# Mutating a minibinder against a RidA family protein

An aspartate on a helix of the target, a RidA family protein, sat at the centre of the binding site, ringed by binder side chains. Its helix also carried arginines and a valine, and a neighbouring strand offered hydrophobic side chains and a backbone edge. The binder was a 94-residue minibinder. All structures and effects on binding were computed by prediction, and none was measured.

Target sequence: MSGVRRISTGAPWEEAFGYSRAVELPNGLVLVAGCTSVINGEIAAGDPYEQTVNSFNVAFAALEQLGLGRDDVVRTRMYITHARDVDDVGRAHKELFDSVRPAASMIIVSGFVDPSLVVEVEVEAYREASES

Starting binder: GRRIARIFDDDERLVYEGNSRDEEAIFNAILRRIDPSDEGRRILRELIRRAIANYDEYNIYLTDRKEGEGEEYYAVAVVSPGGTLQDIARVPAR

Modelled complex:
């Protein structure tokens, strides 16, 4: 409890299921909860490439509240509902992260709560400690 | 372990199942579904050889013909039985 910083967005799911949008540990590790293509509270059901970009932008907005950004991401996970979308999702990931090169996984899953969503992403970031 | 390769089409229908070490059978099964260029055939063989070298069991997912950046191609993905993406290639179309 002491030293853990938590980001809440006030979204109903956070209260209903007891989770945070993001947490930062004392050692500088930051975990961002799963993000989907939701803009201003509404699902933006674009193509898989567009959903990937939107989903990561939600994660980046959470990191921004902690003073971090894309360059601090060390791990990504991409969950997709259809194997045919691997290439398009991978292209979006490359465009976003080619200069960062986080550890990455892509996993095909059976689906999400809303059937129009075909991508969900998770990120982990790291705040480098000051030298001591 | 199990030595099984499975191939799925763009609709994720199973279209082939066989021994995961049989490069020629896997290659020929894919060619019944897609029409790669000569370069595409070479890239496809390299992908199959990497799958054989690294995994005993895997699934291959094929797309229908796609277009991007002025080229036509197929995306061919190698996926673990548990759903983890292991490898992918863009296979140029004829």
């Amino acid at each position: 409890m002491s030293g853990v910083r938590r980001i809440s967005t006030g979204a109903p799911w956070e209260e209903a299921f007891g989770y945070s949008r993001a947490v930062e540990l004392p050692n500088g590790l930051v975990l961002v909860a799963g993000c989907t293509s939701v803009i201003n509270g509404e699902i933006a059901a674009g193509d898989p490439y567009e959903q990937t970009v939107n989903s990561f932008n939600v994660a980046f907005a959470a990191l921004e509240q902690l003073g971090l950004g894309r360059d601090d991401v060390v791990r990504t996970r991409m969950y997709i509902t259809h194997a045919r979308d691997v290439d398009d999702v991978g292209r979006a990931h490359k465009e976003l992260f080619d200069s960062v090169r986080p550890a990455a996984s892509m996993i095909i899953v059976s689906g999400f709560v809303d059937p129009s969503l075909v991508v969900e992403v998770e990120v982990e970031a790291y705040r480098e400690a000051s030298e001591s | 372990g199990r030595r099984i390769a499975r191939i799925f089409d763009d609709d994720e229908r199973l279209v082939y199942e066989g021994n995961s070490r049989d490069e020629e059978a896997i290659f020929n099964a894919i060619l019944r579904r897609i029409d790669p260029s000569d370069e595409g055939r070479r890239i496809l063989r390299e992908l199959i050889r990497r799958a054989i070298a690294n995994y005993d069991e895997y699934n291959i997912y094929l797309t229908d013909r796609k277009e991007g950046e002025g080229e036509e191609y197929y995306a061919v993905a190698v996926v673990s039985p548990g759903g983890t993406l292991q490898d992918i290639a863009r296979v140029p179309a004829r």

That aspartate, target D87, met binder K66, Y73, A75, I88 and R90. Binder D10, E12, Y61 and T63 lay against target H82, A83 and R84, while binder G83 and L85 made backbone hydrogen bonds to target I108 and M106. Each variant was built from and compared with the best design so far, called the reference, which at first was the starting binder.

## 1. T84→V and L85→F

Carrying T84→V and L85→F, the binder formed a predicted interaction far weaker than that of the reference. In this binder loop, T84 had only grazed target M106 and I107, whereas L85 had nestled against target V86 and M106. The variant could not be placed reliably on the target. A rigid ring may have been too bulky for the leucine's space, though the mutations were not separated. Neither was kept.

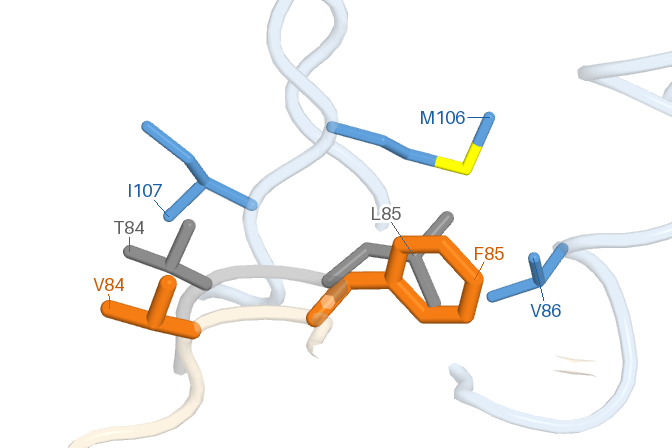
L85→F and T84→V beside target V86, M106 and I107, with old side chains in gray, new ones in orange and target residues in blue. These views use one predicted model apiece and draw its polar contacts as dashes; a bond that most other predictions lack is treated as absent in the text.

## 2. D10→E

Versus the reference, D10→E was predicted to bind about equally well. Both acids at this loop position rested against target R84 and shared a backbone hydrogen bond with it, so the extra methylene appeared to matter little. Binder E12 lost its contact with target H82 at no evident cost. The reference stayed.

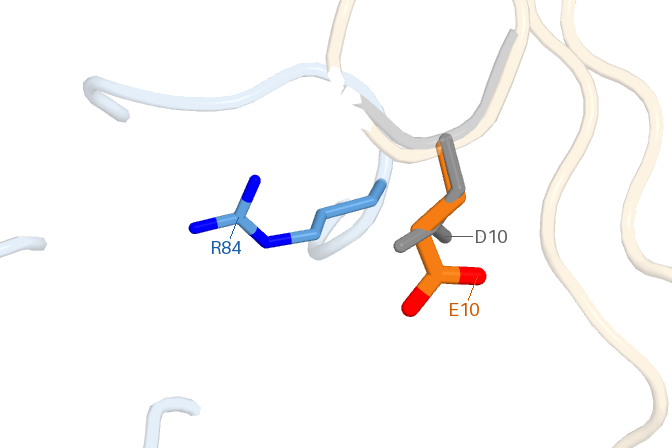
D10→E beside target R84.

## 3. Y73→E and A75→G

Had Y73→E and A75→G been adopted, the target was expected to be held far more weakly. From the same binder strand, Y73 had hydrogen-bonded to target D87 and A75 had lain against it. No dependable complex emerged for the variant. Glutamate could have repelled the aspartate, and glycine could have loosened the strand, but either might have caused the loss.

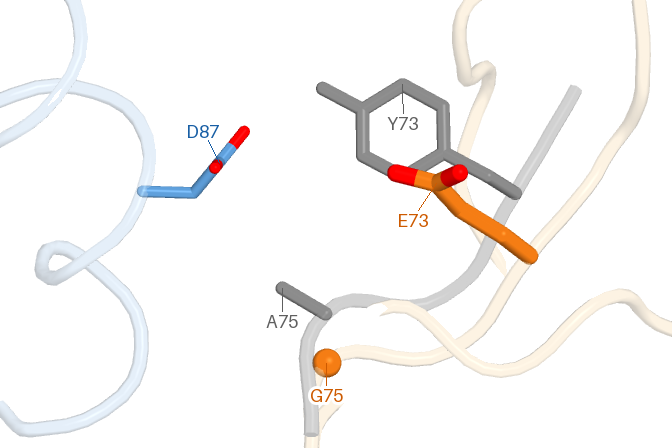
Y73→E and A75→G beside target D87.

## 4. K66→D

Relative to the reference, K66→D made the design a far poorer predicted binder. The lysine had reached from a binder strand across target D87 to form a salt bridge with target D88. With aspartate there, the binding mode became uncertain, plausibly because a negative charge now faced an acidic patch. The mutation was dropped.

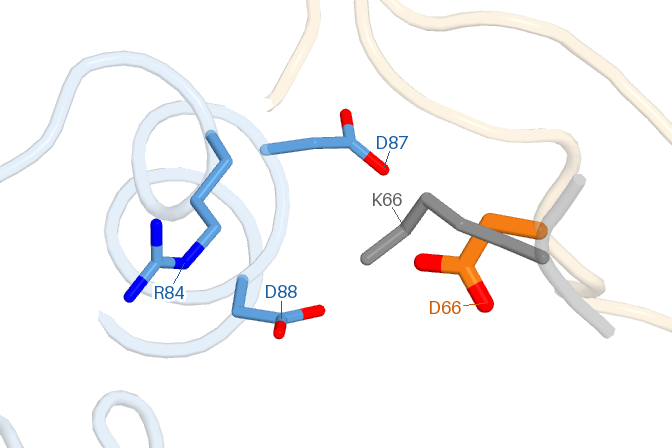
K66→D beside target R84, D87 and D88.

## 5. K66→N

The next change was K66→N, and the computed outcome was a steep decline. Again the binder found no clear position on the target. Asparagine is neutral, so repulsion alone could not account for both results here. Target D87 and D88 seemed to favor a partner with positive charge, long reach or both, and binder K66 was retained.

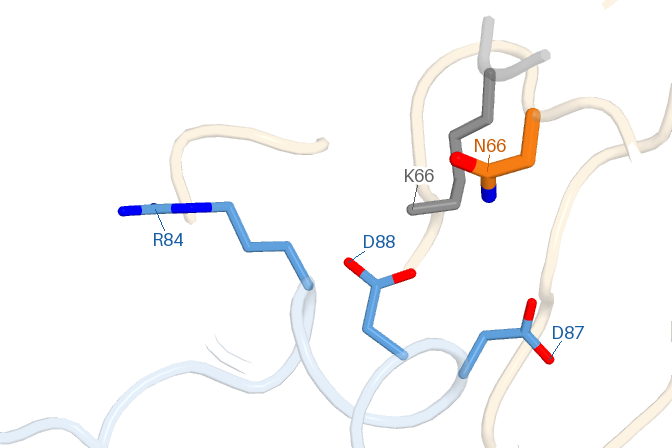
K66→N beside target R84, D87 and D88.

## 6. E12→L and Y61→K

With E12→L and Y61→K, the modelled interaction was far weaker than that of the reference. Binder loop residue E12 had touched target H82 and hydrogen-bonded to the backbone of target A83, which binder Y61 contacted from a strand. Leucine's side chain cannot make that bond, and lysine traded an aromatic surface for a positive charge near target R84. With no trustworthy complex, the cause remained open, and both mutations were discarded.

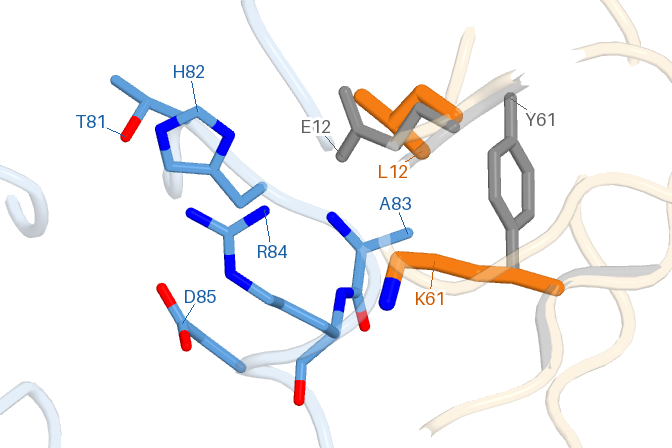
E12→L and Y61→K laid onto the reference pose, near target H82, A83 and R84.

## 7. D10→E and L85→W

Versus the reference, D10→E with L85→W was predicted to bind far worse. The variant's placement was unresolved. Since D10→E alone had been neutral, suspicion fell on the tryptophan, which was probably too large to sit where leucine met target V86 and M106. The reference was unchanged.

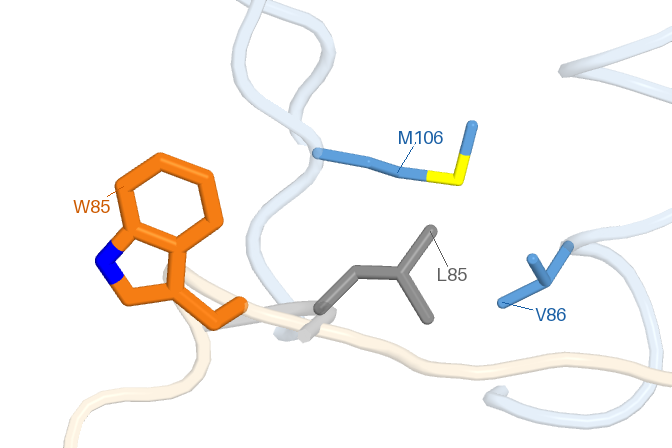
L85→W beside target V86 and M106.

## 8. E12→P and L85→Q

Adopting E12→P and L85→Q would have greatly loosened the predicted hold on the target, so neither was kept. No reliable arrangement was found. Proline removed the carboxylate that had bonded to the backbone of target A83, and glutamine put a polar amide where leucine had met target V86 and M106. Either change might have been enough.

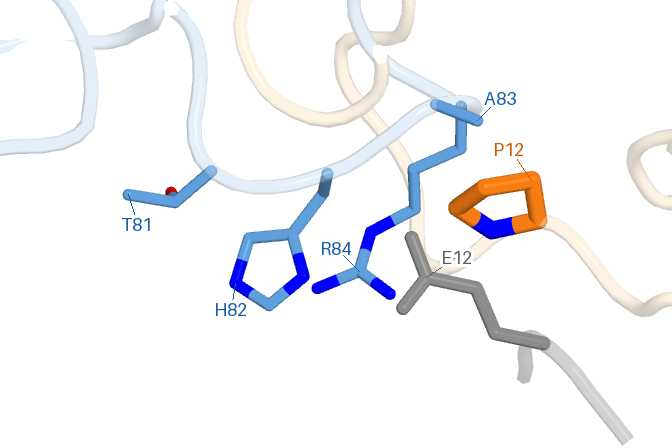
E12→P laid onto the reference pose, near target T81, H82, A83 and R84.

## 9. R21→D and A77→R

Relative to the reference, R21→D and A77→R gave a far poorer binder in the prediction. Neither binder R21, in a loop, nor A77, on a strand, had made steady contact with the target, and the variant had no settled placement, so contacts did not explain the result. Position 77 lay between binder interface residues A75 and V79, where an arginine might have been crowded. Both mutations were dropped.

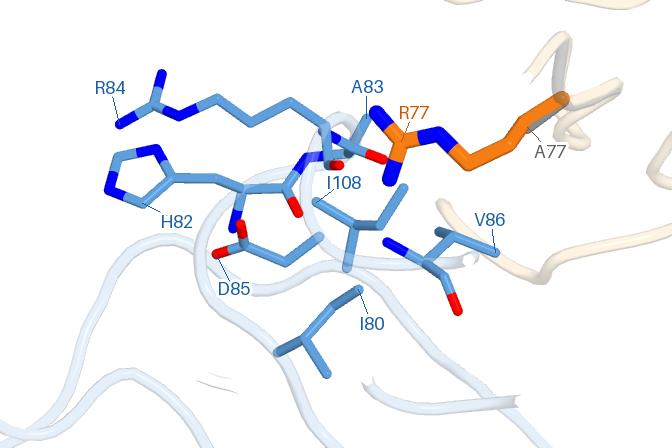
A77→R laid onto the reference pose, near target A83, V86 and I108.

## 10. I88→F

The binder received I88→F, and predicted binding improved. Like the isoleucine, the phenylalanine on this strand lay against target V86 and D87, and its broader surface may have covered them more fully. A close approach between the like charges of binder R90 and target R91 also disappeared, which could have helped. This variant became the reference.

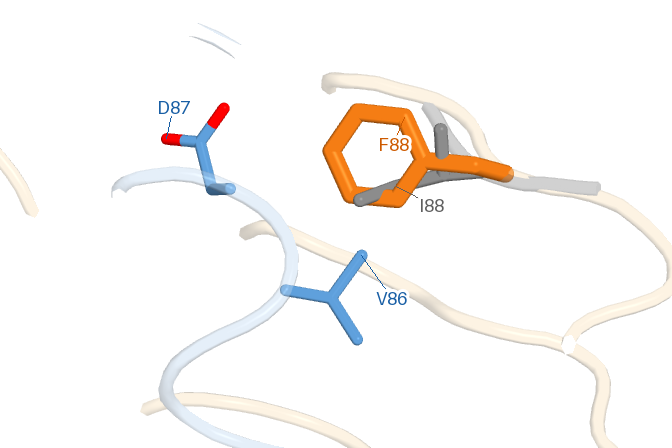
I88→F beside target V86 and D87.

## 11. R13→E and T84→V

Carrying R13→E and T84→V, the binder roughly matched the reference in predicted binding. Binder loop position 13 made no lasting target contact with either charge, and V84 brushed target M106 and I107 as lightly as threonine had. This tolerance pointed to L85→F as the likelier cause of the loss in variant 1. Neither mutation was carried forward.

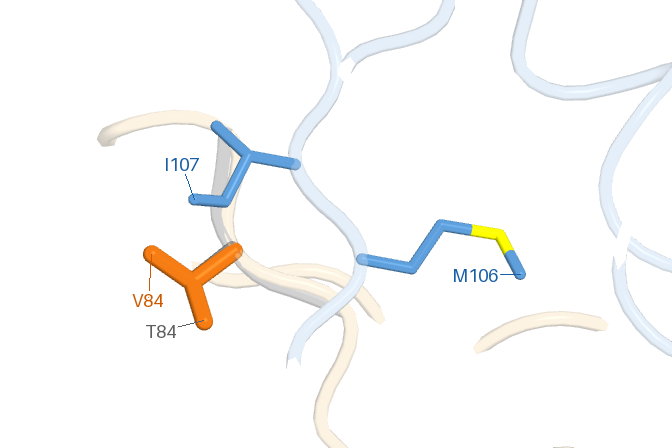
T84→V beside target M106 and I107.

## 12. L85→R

Versus the reference, L85→R was computed to bind far worse. This mutation alone left the binder without a well-defined position. The leucine had covered target V86 and M106, a nonpolar surface that probably could not compensate for burying a long, charged side chain. Leucine stayed.

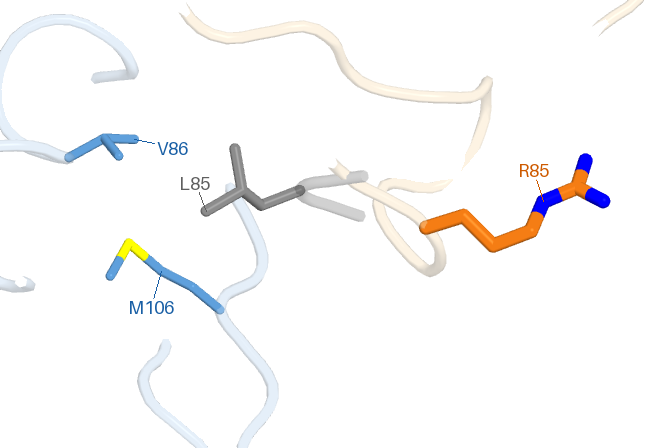
L85→R laid onto the reference pose, near target V86 and M106.

## 13. D10→E and V79→F

Had D10→E and V79→F been adopted, the predicted hold would have been about equally tight. Binder E10 preserved the contacts with target R84. On a binder strand, F79 kept valine's contact with target I108 and also reached target V86, while binder Y61 gained contact with target I108. There seemed to be room for a ring here, but the added contacts brought no net benefit, and the reference stayed.

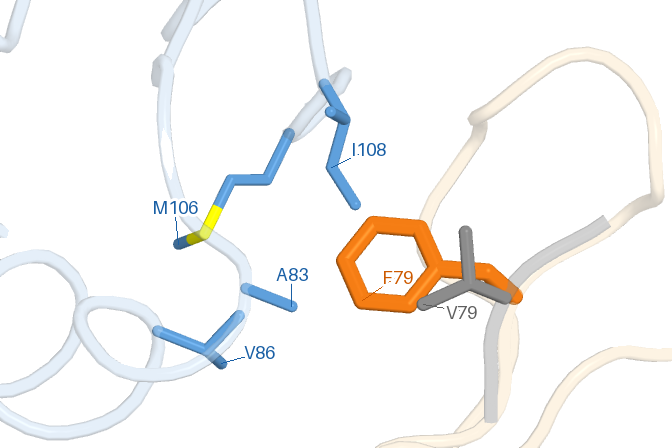
V79→F beside target A83, V86, M106 and I108.

## 14. E12→L and L85→F

Relative to the reference, E12→L and L85→F made a far poorer predicted binder. In the reference, binder E12 hydrogen-bonded to target H82 as well as to the backbone of target A83, and binder L85 rested on target V86 and M106. The variant gave no credible complex. Each mutation had already appeared in a large loss, but neither had been tested alone, so their shares were unknown. Both were discarded.

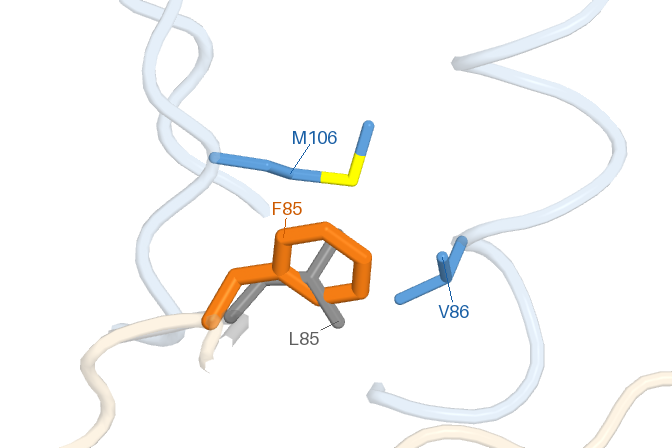
L85→F beside target V86 and M106.

## 15. K66→R and Y73→F

K66→R and Y73→F were introduced together, with essentially no change in predicted binding. Binder K66 had formed salt bridges with target D87 and D88, whereas R66 hydrogen-bonded to the backbone of target R84. Lacking the hydroxyl, binder F73 lost the hydrogen bond to target D87 and only skimmed it. Binder D10 and A75 lost their packing against target R84 and D87, respectively, and binder R90 again approached target R91.

Those particular bonds thus appeared replaceable, and a long, positive side chain at binder position 66 may have mattered more than its exact partners. The reference was retained.

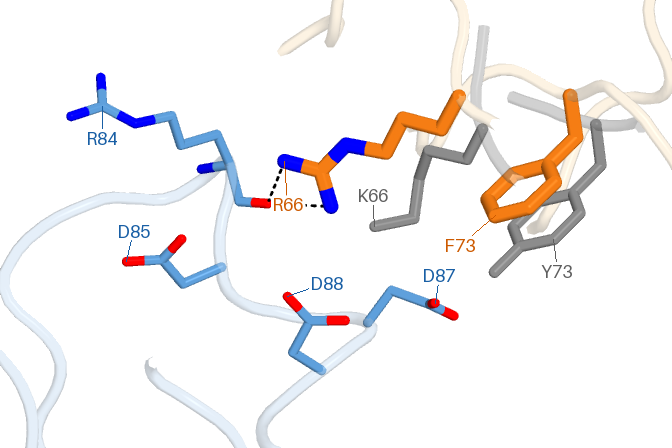
K66→R and Y73→F beside target R84, D85, D87 and D88.

## 16. L85→D

Carrying L85→D, the binder formed a far weaker modelled interaction than the reference did. Its position on the target could no longer be established. Both a positive and a negative residue had now fared badly here, suggesting that target V86 and M106 called for a nonpolar partner. The mutation was dropped.

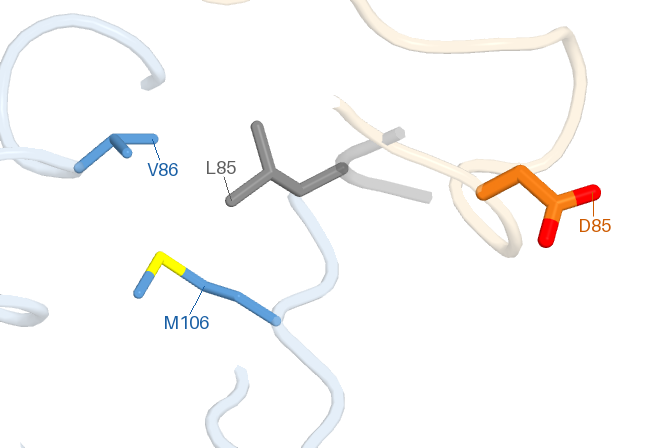
L85→D laid onto the reference pose, near target V86 and M106.

## 17. E12→R and K66→Q

Versus the reference, E12→R with K66→Q was expected to bind far worse. No convincing binding mode remained. Arginine could not replace glutamate as a hydrogen-bond acceptor near target H82 and A83, and glutamine removed the positive charge facing target D87 and D88. The result agreed with that of K66→N, although either mutation could have been responsible. Neither was kept.

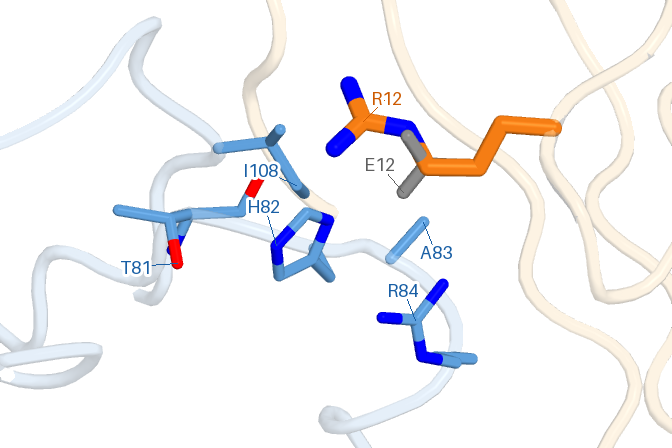
E12→R laid onto the reference pose, near target H82, A83 and R84.

## 18. D10→N and A77→S

With D10→N and A77→S adopted, the target was predicted to be held more tightly. Binder N10 still leaned on target R84, though the backbone hydrogen bond was no longer seen. Binder A77 had grazed target V86, and S77 lightly touched target A83 too. These small shifts did not explain the gain, and neither mutation could be credited alone. Both joined I88→F in the new reference.

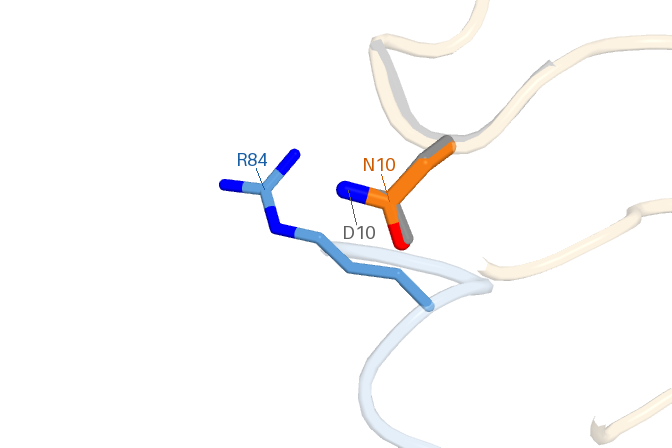
D10→N beside target R84.

## 19. N28→D and G68→F

Relative to the reference, N28→D and G68→F made the design a better predicted binder. Position 28, in a binder helix, had no stable target contact before or after. Binder G68, on the same strand as K66, had none either, but F68 lay against target R91. An aromatic face suits arginine's flat, charged end, so this contact was a plausible source of the gain, though it was not isolated. Both mutations were kept.

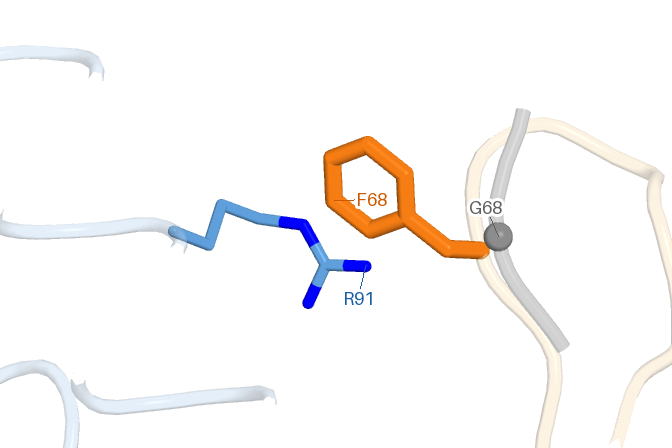
G68→F beside target R91.

## The resulting design

Variant 19 was the best overall, carrying D10→N, N28→D, G68→F, A77→S and I88→F. It was predicted to bind far better than the starting binder, and its interface was modelled with confidence. In that complex, binder N10 showed the backbone hydrogen bond to target R84 again, and binder Y73 hydrogen-bonded to target D87 and R91. Binder R90 kept its salt bridge with target D87 while lying close to the like charge of target R91.

Final binder: GRRIARIFDNDERLVYEGNSRDEEAIFDAILRRIDPSDEGRRILRELIRRAIANYDEYNIYLTDRKEFEGEEYYAVSVVSPGGTLQDFARVPAR

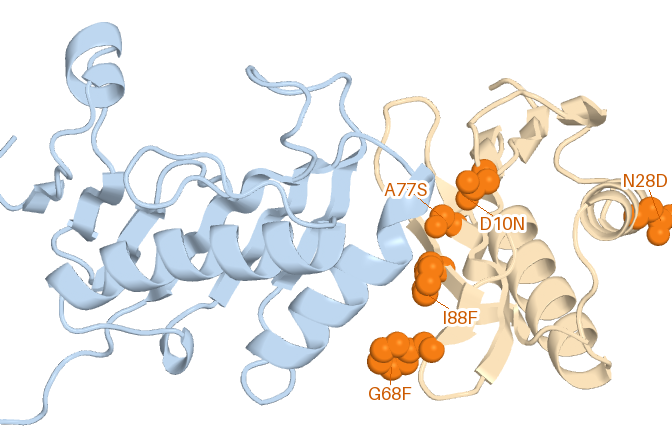
The whole final complex, with the target in pale blue, the binder in pale orange and side chains that differ from the start as orange spheres.

## What this target wants from a binder

The predictions favored a binder that covered the target's hydrophobic patch and met its acidic helix face with positive charge. Over target V86 and M106, they favored leucine at binder position 85, with backbone hydrogen bonds from binder G83 and L85 to the target strand. Facing target D87 and D88, they favored a long, positive residue at binder position 66: lysine, or arginine as tested alongside Y73→F.

Phenylalanine was preferred to isoleucine at binder position 88, over target V86 and D87, the only gain traced to a single mutation. Binder F68 against target R91 was favored together with D28, as was binder N10 together with S77. Binder E12, bonded to the backbone of target A83, seemed worth preserving, although it was never changed alone. Binder positions 10, 13, 79 and 84 tolerated some variation.

The predictions most clearly disfavored a charge at binder position 85 and a short acidic or neutral residue at position 66. On the less certain evidence of paired mutations, they also argued against aromatic or polar residues at binder position 85, a bulky residue at 77, lysine at 61, and an acid at 73 with glycine at 75 opposite target D87.